Engineer: The target is a bacterial helix-turn-helix transcriptional regulator: MIYKEKLFSRNSAPERSKRIVEAVFRCKWSLTVYQLLAEKINRPGEMVRSVEGLTTKVLNECLRKNIEFGIIKRIEYNEVPPRVEYVITPFGEKFISILDKLVELENEIVV

The starting minibinder is: SNKSDRAFRLFLRANPGALSLLSQMMGQFMFPGSEEELRRIHEQFVREVKDPEILAFGNLVERAVLQLIREANS

Modelled complex:
């Protein structure tokens, strides 16, 4: 975890977490994108085709924010034609685990 | 529902102190942290936030993070 510790100091970690939460909840498609990536639907064209109402412009905005905050990583393959894929980072997996646990606990408490 | 989620996000933005403390609690799992620090942050959250809906959410966040820390350490 040395790399992740060097990306964040103890004093900066809470502020980055705050910005991540704000970015995720402001982009309504972020949770949908995480589900697509978990199911290996990781090319932009496939993502747009898989989700009714999602446009390329909106998807690209959502991906950019998630890349900026380190949740998603863009991978470009040197192929002909060029291929671009997106993956959830190890840091992003921890963030998504918290979201999944929240859903699990909410389902247990709702009466 | 999508409308309920949007309303909750607007609610959190209107309460910036609550969002900061919620993010700090999540940080105890996303970055190496401790159960003791999670407890201290949660105690501050309970002292400063009086809205019942935000309090309930913060309690869920604290429980989720605590369980994840313990699962990671087992």
């Amino acid at each position: 975890m040395i790399y992740k510790e060097k990306l964040f100091s103890r004093n900066s970690a809470p502020e980055r977490s705050k910005r991540i939460v704000e970015a995720v909840f402001r982009c309504k498609w972020s949770l949908t994108v995480y589900q697509l990536l978990a199911e290996k639907i990781n090319r932009p064209g496939e993502m747009v085709r898989s989700v009714e109402g999602l446009t390329t412009k909106v998807l690209n905005e959502c991906l950019r924010k998630n890349i900026e905050f380190g949740i998603i990583k863009r991978i470009e393959y040197n192929e002909v034609p060029p291929r671009v894929e997106y993956v959830i980072t190890p840091f992003g997996e921890k963030f998504i685990s918290i979201l999944d646990k929240l859903v699990e606990l909410e389902n247990e408490i709702v009466v | 529902s999508n409308k309920s989620d949007r309303a909750f996000r607007l609610f959190l933005r209107a309460n910036p102190g609550a969002l900061s403390l919620l993010s700090q609690m999540m940080g105890q799992f996303m970055f190496p942290g401790s159960e003791e620090e999670l407890r201290r942050i949660h105690e501050q959250f309970v002292r400063e936030v009086k809205d019942p809906e935000i309090l309930a959410f913060g309690n869920l966040v604290e429980r989720a993070v605590l369980q994840l820390i313990r699962e990671a350490n087992s």

Analyst: All structures and binding outcomes here are computed predictions, not measurements.

Engineer: The first candidate changes binder phenylalanine 29 to aspartate in helix 2, where the ring rests against target Lys94 and Ile98. True or false: this strengthens binding.

Analyst: False; predicted binding gets far weaker, and no reliable pose emerges. Placing a charge beside Ile98 probably spoils a nonpolar contact. The starting design remains the template, the best so far and the base for further mutations.

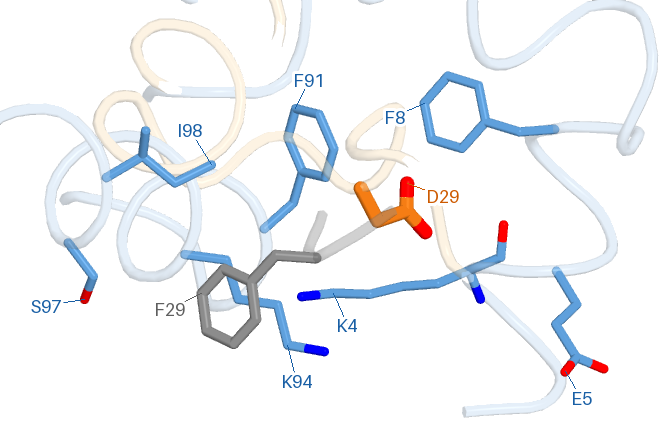
Phenylalanine 29 to aspartate near target Lys94 and Ile98, with the old side chain gray, the new orange and target residues blue. These views use one predicted model apiece and draw its polar contacts as dashes; the text follows the consensus of the predictions, so the two can differ.

Engineer: In helix 4, binder Leu60 touches target Leu105, Glu106 and Ile109. Will the target be bound less tightly after changing leucine 60 to proline?

Analyst: Yes, far less tightly in the prediction, with no dependable placement. Proline lacks the backbone hydrogen bond donor a helix needs, so it likely distorts helix 4.

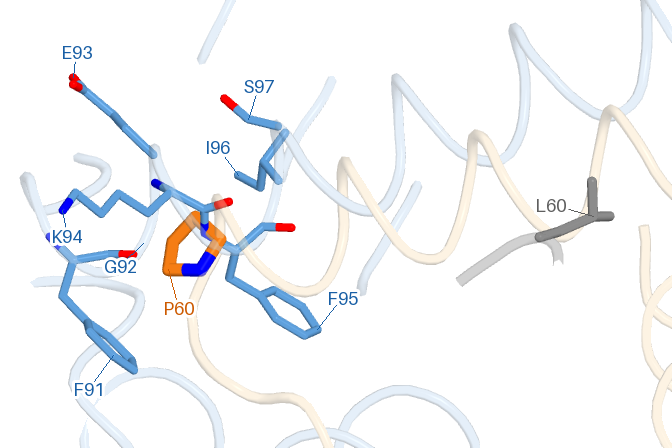
Leucine 60 to proline, overlaid on the earlier pose, with target Phe91 through Ser97.

Engineer: Neighboring Val61 contacts target Leu102. Compare valine 61 to leucine with the template: which binds more tightly?

Analyst: The template is predicted to. The candidate's pose is uncertain, but the longer side chain may crowd Leu102.

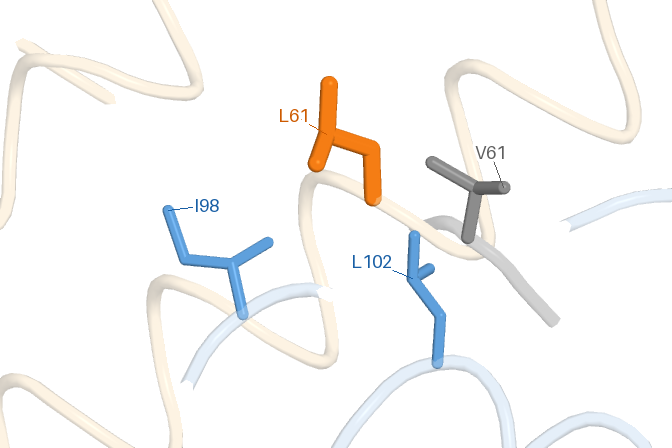
Valine 61 to leucine beside target Ile98 and Leu102.

Engineer: Binder Met30, in helix 2, lies against target Phe91, Phe95 and Ile98. Does methionine 30 to phenylalanine leave binding intact?

Analyst: No, it impairs predicted binding and leaves the contacts unresolved. A rigid ring may fit this hydrophobic patch less well than a flexible chain.

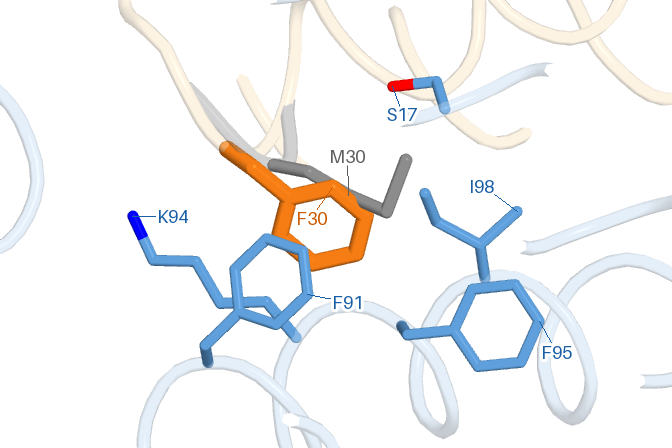
Methionine 30 to phenylalanine, overlaid near target Phe91, Phe95 and Ile98.

Engineer: On the same helix, Ser23 meets target Ser17 and Lys18. Up, down, or flat: binding after serine 23 to aspartate?

Analyst: Down, as modelled, without a trustworthy pose. Despite the nearby lysine, this spot may be too enclosed for a charged group that prefers water.

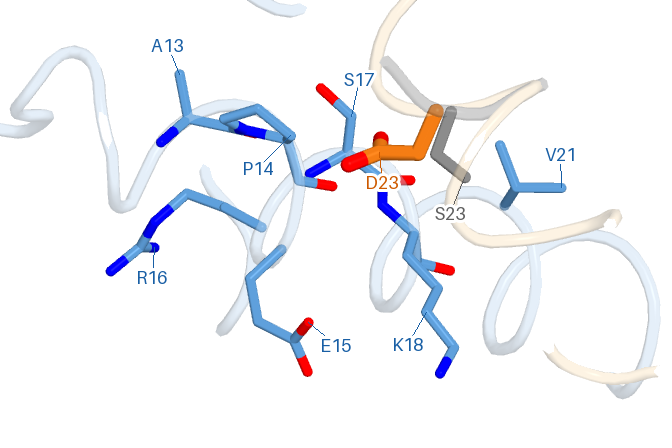
Serine 23 to aspartate, overlaid near target Ser17, Lys18 and Val21.

Engineer: Binder Phe8, in helix 1, has no consistent target contact. True or false: phenylalanine 8 to alanine strengthens binding.

Analyst: True, predicted binding improves greatly, and this becomes the template. The binder shifts, bringing Ala8 against target Phe25 and binder Phe11 against target Val21. Binder Lys3 gains a hydrogen bond to target Asn107, and binder Arg6 a salt bridge to target Glu106. Binder Arg13 also leaves the like charge of target Arg26. The bulky ring probably kept helix 1 from settling.

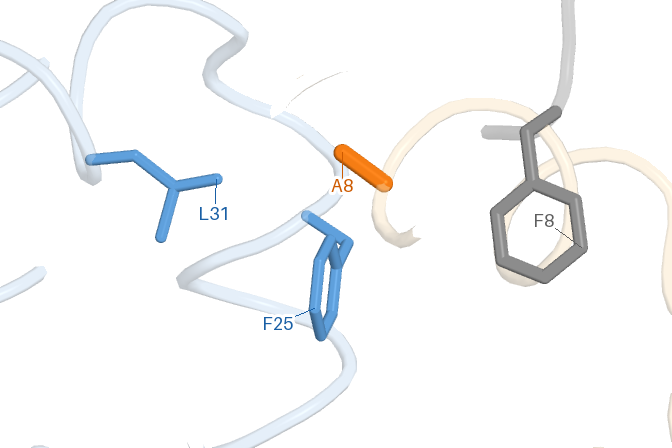
Phenylalanine 8 to alanine near target Phe25 and Leu31, with the old binder overlaid on the new pose.

Engineer: Also in helix 1, Ser4 touches target Leu31. Will the target be held less tightly after serine 4 to glutamine?

Analyst: No, about equally tightly by prediction, so serine stays. Gln4 hydrogen bonds to target Asp100, and binder Met26 picks up target Phe95. The new bond may merely replace bonds to water.

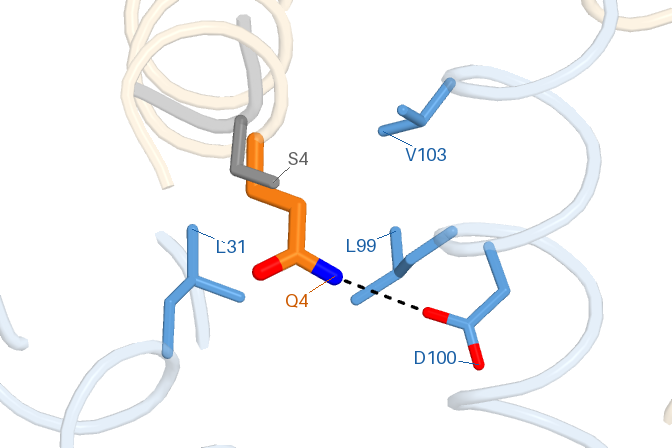
Serine 4 to glutamine near target Leu31 and Asp100.

Engineer: Binder Ser20, in helix 2, only grazes target Lys18. Which binds more tightly, the serine 20 to methionine candidate or the template?

Analyst: Neither; their predictions look equivalent. Met20 reaches target Pro14 and Lys18, while binder Leu12 and Met26 gain target Arg26 and Phe95, respectively. These added contacts bring no evident benefit, and the template stands.

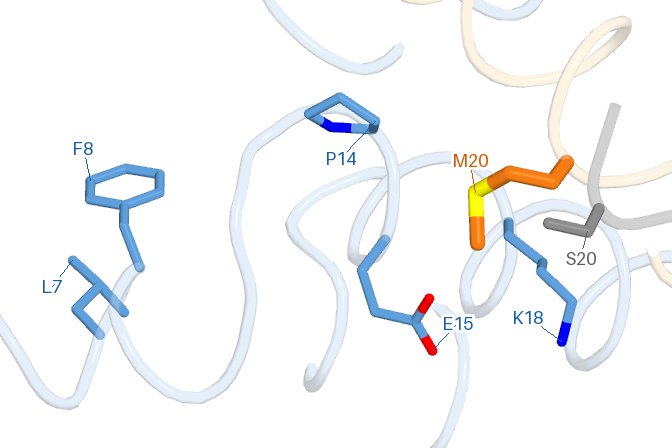
Serine 20 to methionine near target Pro14 and Lys18.

Engineer: Lys3, in the binder's opening loop, hydrogen bonds to target Asn107. Does lysine 3 to glutamine leave binding intact?

Analyst: No, it severely impairs computed binding, and the binder has no convincing placement. Glutamine can still form hydrogen bonds, so lysine's charge or reach may be what matters along this acidic stretch of the target.

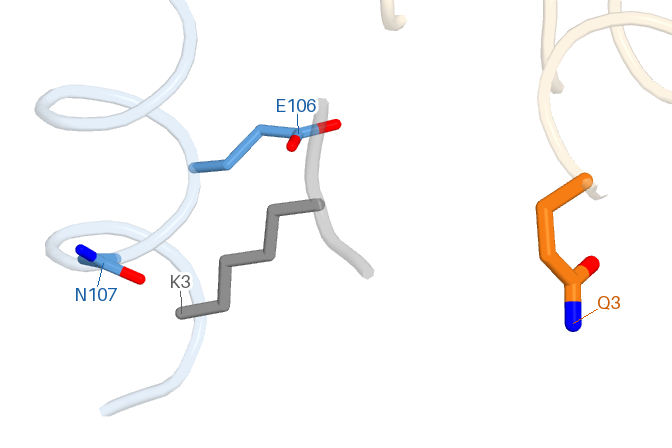
Lysine 3 to glutamine, overlaid near target Glu106 and Asn107.

Engineer: Binder Ala18, in helix 2, makes no lasting target contact. Is binding up, down, or flat after alanine 18 to aspartate?

Analyst: Flat, as predicted computationally, so alanine stays. Asp18 also sits clear of the target, though binder Met26 gains target Phe95. The charge probably remains comfortably in water.

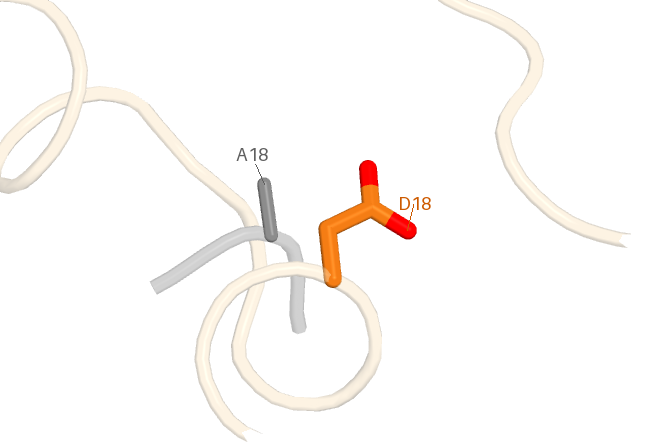
Alanine 18 to aspartate, with no target residue close enough to draw.

Engineer: Back to binder Met30, against target Phe91, Phe95 and Ile98. True or false: methionine 30 to leucine strengthens binding.

Analyst: False; modelled binding gets far weaker, with no credible pose. Since phenylalanine also falls short, hydrophobicity alone seems insufficient, and the patch likely suits methionine's slender, unbranched shape.

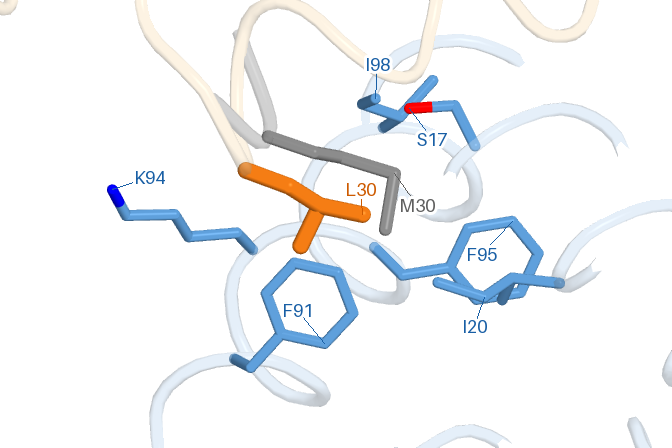
Methionine 30 to leucine, overlaid near target Phe91, Phe95 and Ile98.

Engineer: Binder Leu19, in helix 2, leans on target Glu22. Will binding be looser after leucine 19 to lysine?

Analyst: No, it is predicted to be tighter, and Lys19 joins the template. It keeps the Glu22 contact, while binder Phe11, Leu12 and Met30 gain target Glu22, Arg26 and Ile20, respectively. Binder Phe57 loses target Leu102. A positive side chain plausibly suits the glutamate well enough to offset lying near the positive Arg26.

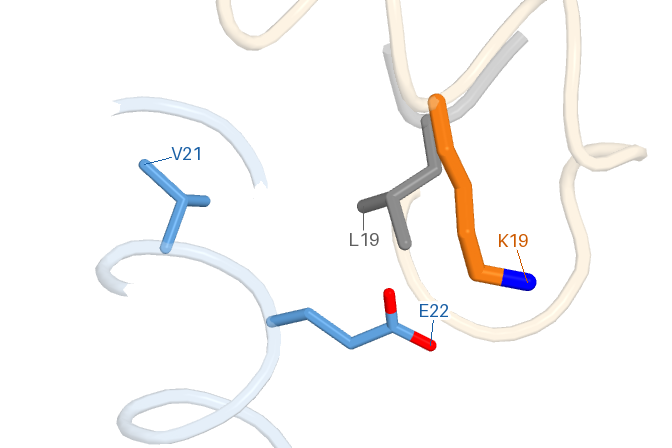
Leucine 19 to lysine beside target Val21 and Glu22.

Engineer: In helix 4, binder Leu68 nestles against target Ser97, Ile98 and Lys101. Compare leucine 68 to lysine with the template: which binds more tightly?

Analyst: The template, by a wide predicted margin. The candidate has no reliable pose. Lysine probably sacrifices packing on Ile98 while repelling Lys101.

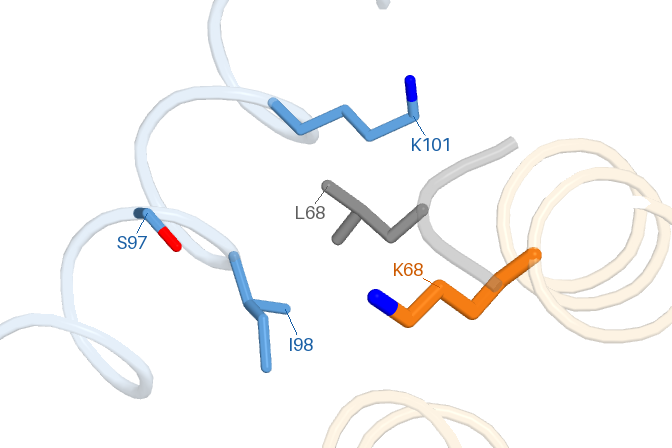
Leucine 68 to lysine beside target Ser97, Ile98 and Lys101.

Engineer: Binder Ala8 sits against target Phe25. Does alanine 8 to isoleucine preserve binding?

Analyst: No, predicted binding weakens. Ile8 holds no steady contact, binder Lys3 loses target Glu106, and binder Lys19 parts from target Glu22 and Arg26. Together with phenylalanine's showing, this suggests room for only a small side chain.

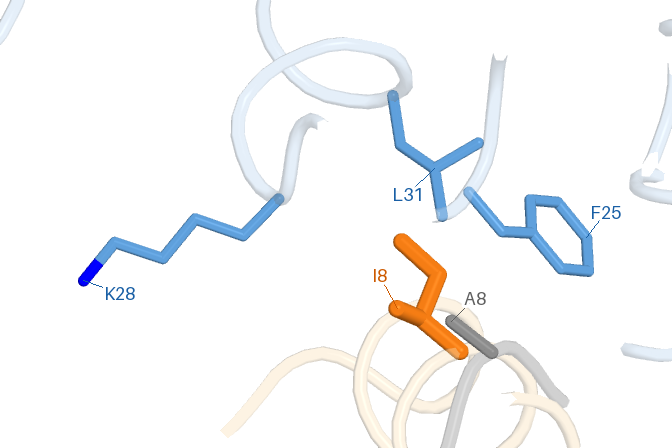
Alanine 8 to isoleucine near target Phe25, Lys28 and Leu31.

Engineer: Binder Phe29 still covers target Lys94 and Ile98. Up, down, or flat: binding after phenylalanine 29 to tyrosine?

Analyst: Flat in the prediction, so the template is unchanged. Tyr29 touches the same pair, suggesting that the ring does the work and the hydroxyl adds little.

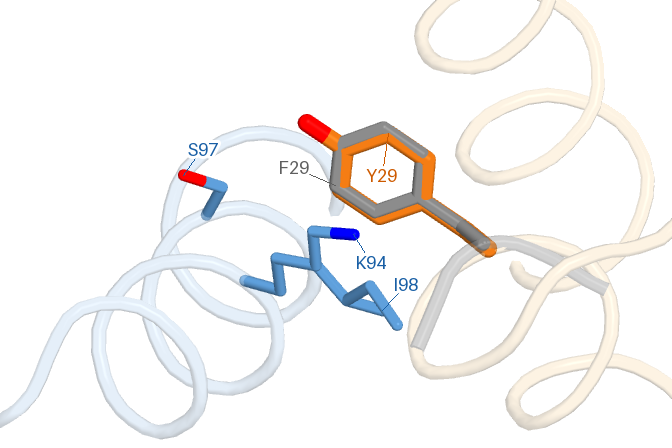
Phenylalanine 29 to tyrosine beside target Lys94, Ser97 and Ile98.

Engineer: At that same contact, true or false: phenylalanine 29 to tryptophan strengthens binding.

Analyst: False; computed binding is essentially unchanged, and phenylalanine stays. Trp29 keeps the packing and adds hydrogen bonds to target Lys94 and Ser97. Binder Ser4 gains target Leu31, while binder Lys3 loses target Glu106. All three aromatics seem to supply the nonpolar cover that aspartate cannot.

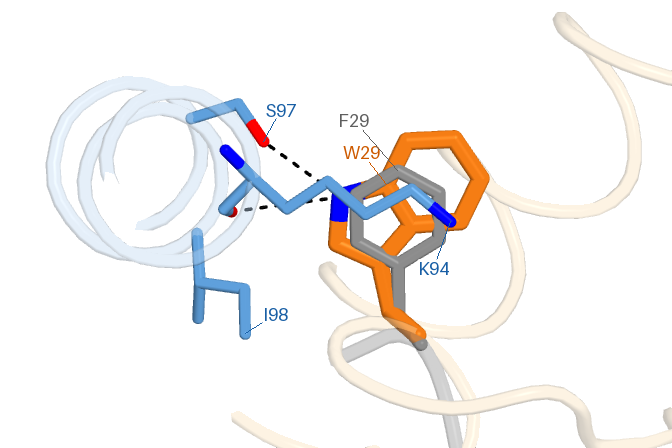
Phenylalanine 29 to tryptophan beside target Lys94, Ser97 and Ile98.

Engineer: In this template, binder Ser4 just brushes target Leu31 and Val103. Will the target be bound less tightly after serine 4 to tryptophan?

Analyst: No, more tightly as modelled, making this the template. Trp4 packs against target Leu31, Tyr34, Gln35, Ile96, Leu99 and Asp100, and hydrogen bonds to Asp100. Binder Asn2 gains hydrogen bonds to target Gln35 and the Leu31 backbone, though binder Lys3 and Met30 lose target Glu106 and Ile20, respectively. Glutamine also bonds to Asp100 without benefit, so filling this largely hydrophobic pocket is the likelier cause.

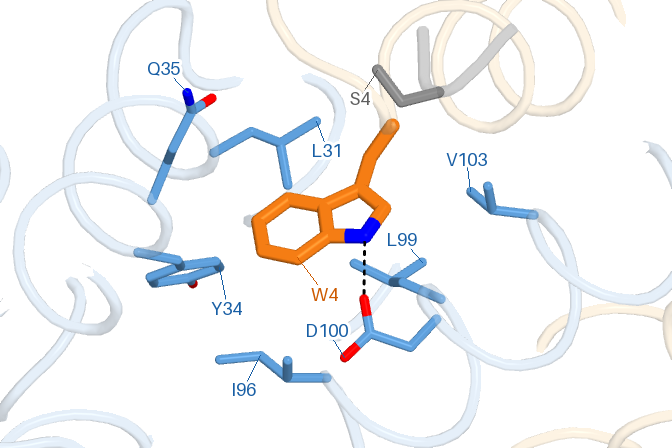
Serine 4 to tryptophan among target Leu31, Tyr34, Gln35, Ile96, Leu99 and Asp100.

Engineer: Return to binder Leu68, against target Ser97, Ile98 and Lys101. Which binds more tightly, leucine 68 to threonine or the template?

Analyst: The template is expected to, by far. Thr68 retains only Ile98. Other contacts rearrange, with some gained, but binder Phe11, Lys19 and Met26 lose target Val21, Glu22 and Ile98, respectively. Like lysine, threonine probably cannot replace leucine's nonpolar bulk.

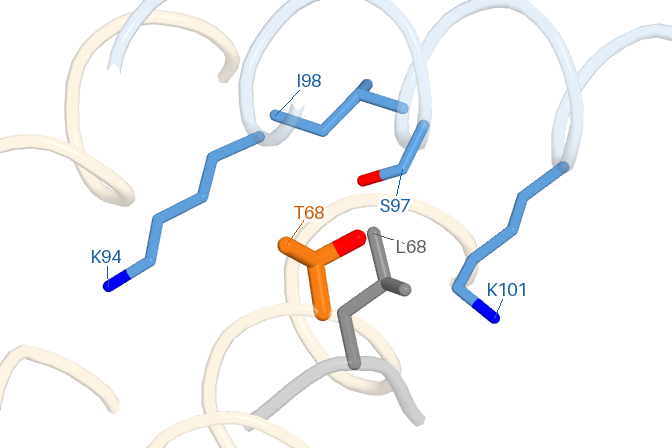
Leucine 68 to threonine near target Ser97, Ile98 and Lys101.

Engineer: Binder Ser23 now touches target Lys18 and Val21. Up, down, or flat: binding after serine 23 to aspartate on this template?

Analyst: Sharply down in the prediction. Asp23 makes no stable contact, binder Met30 loses target Val21 and Ile98, and binder Trp4 loses target Gln35. Again, a carboxylate seems poorly suited to this close approach.

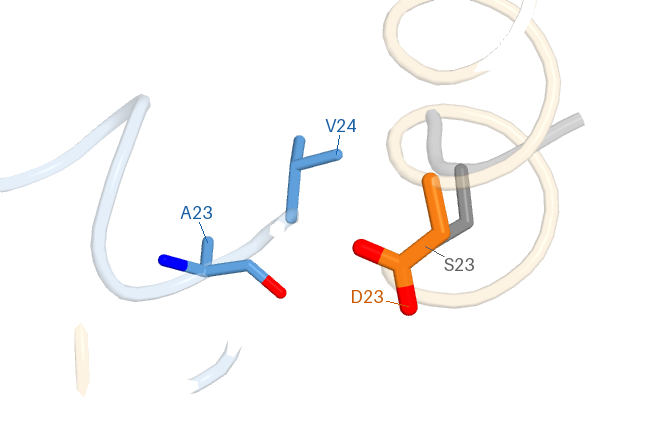
Serine 23 to aspartate with target Ala23 and Val24, the old binder overlaid on the new pose.

Engineer: Which design is best overall?

Analyst: The one combining phenylalanine 8 to alanine, leucine 19 to lysine and serine 4 to tryptophan. It has a confidently modelled interface and is predicted to bind far better than the start. Its sequence is: SNKWDRAARLFLRANPGAKSLLSQMMGQFMFPGSEEELRRIHEQFVREVKDPEILAFGNLVERAVLQLIREANS

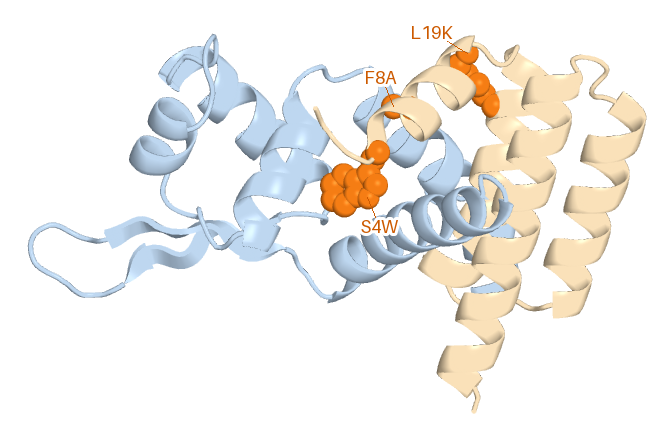
The final complex, with the target pale blue, the binder pale orange and side chains that differ from the start as orange spheres.

Engineer: What does this target want from a binder?

Analyst: On helix 1, the predictions favor tryptophan at position 4, filling the pocket around target Leu31, Tyr34 and Leu99, and a small residue at 8, against target Phe25. They also favor lysine at 3 and 19. In the final model, Lys3 forms a salt bridge with target Asp100, and Lys19 lies against target Glu22.

Around target Ile98, they favor an aromatic ring at binder position 29, methionine at 30 and leucine at 68. Valine is preferred to leucine at 61, beside target Leu102, and serine to aspartate at 23.

They argue against bulk at 8, aspartate at 23 or 29, leucine or phenylalanine at 30, polar or charged residues at 68, and proline within helix 4. Extra hydrogen bonds or peripheral contacts alone need not improve predicted binding.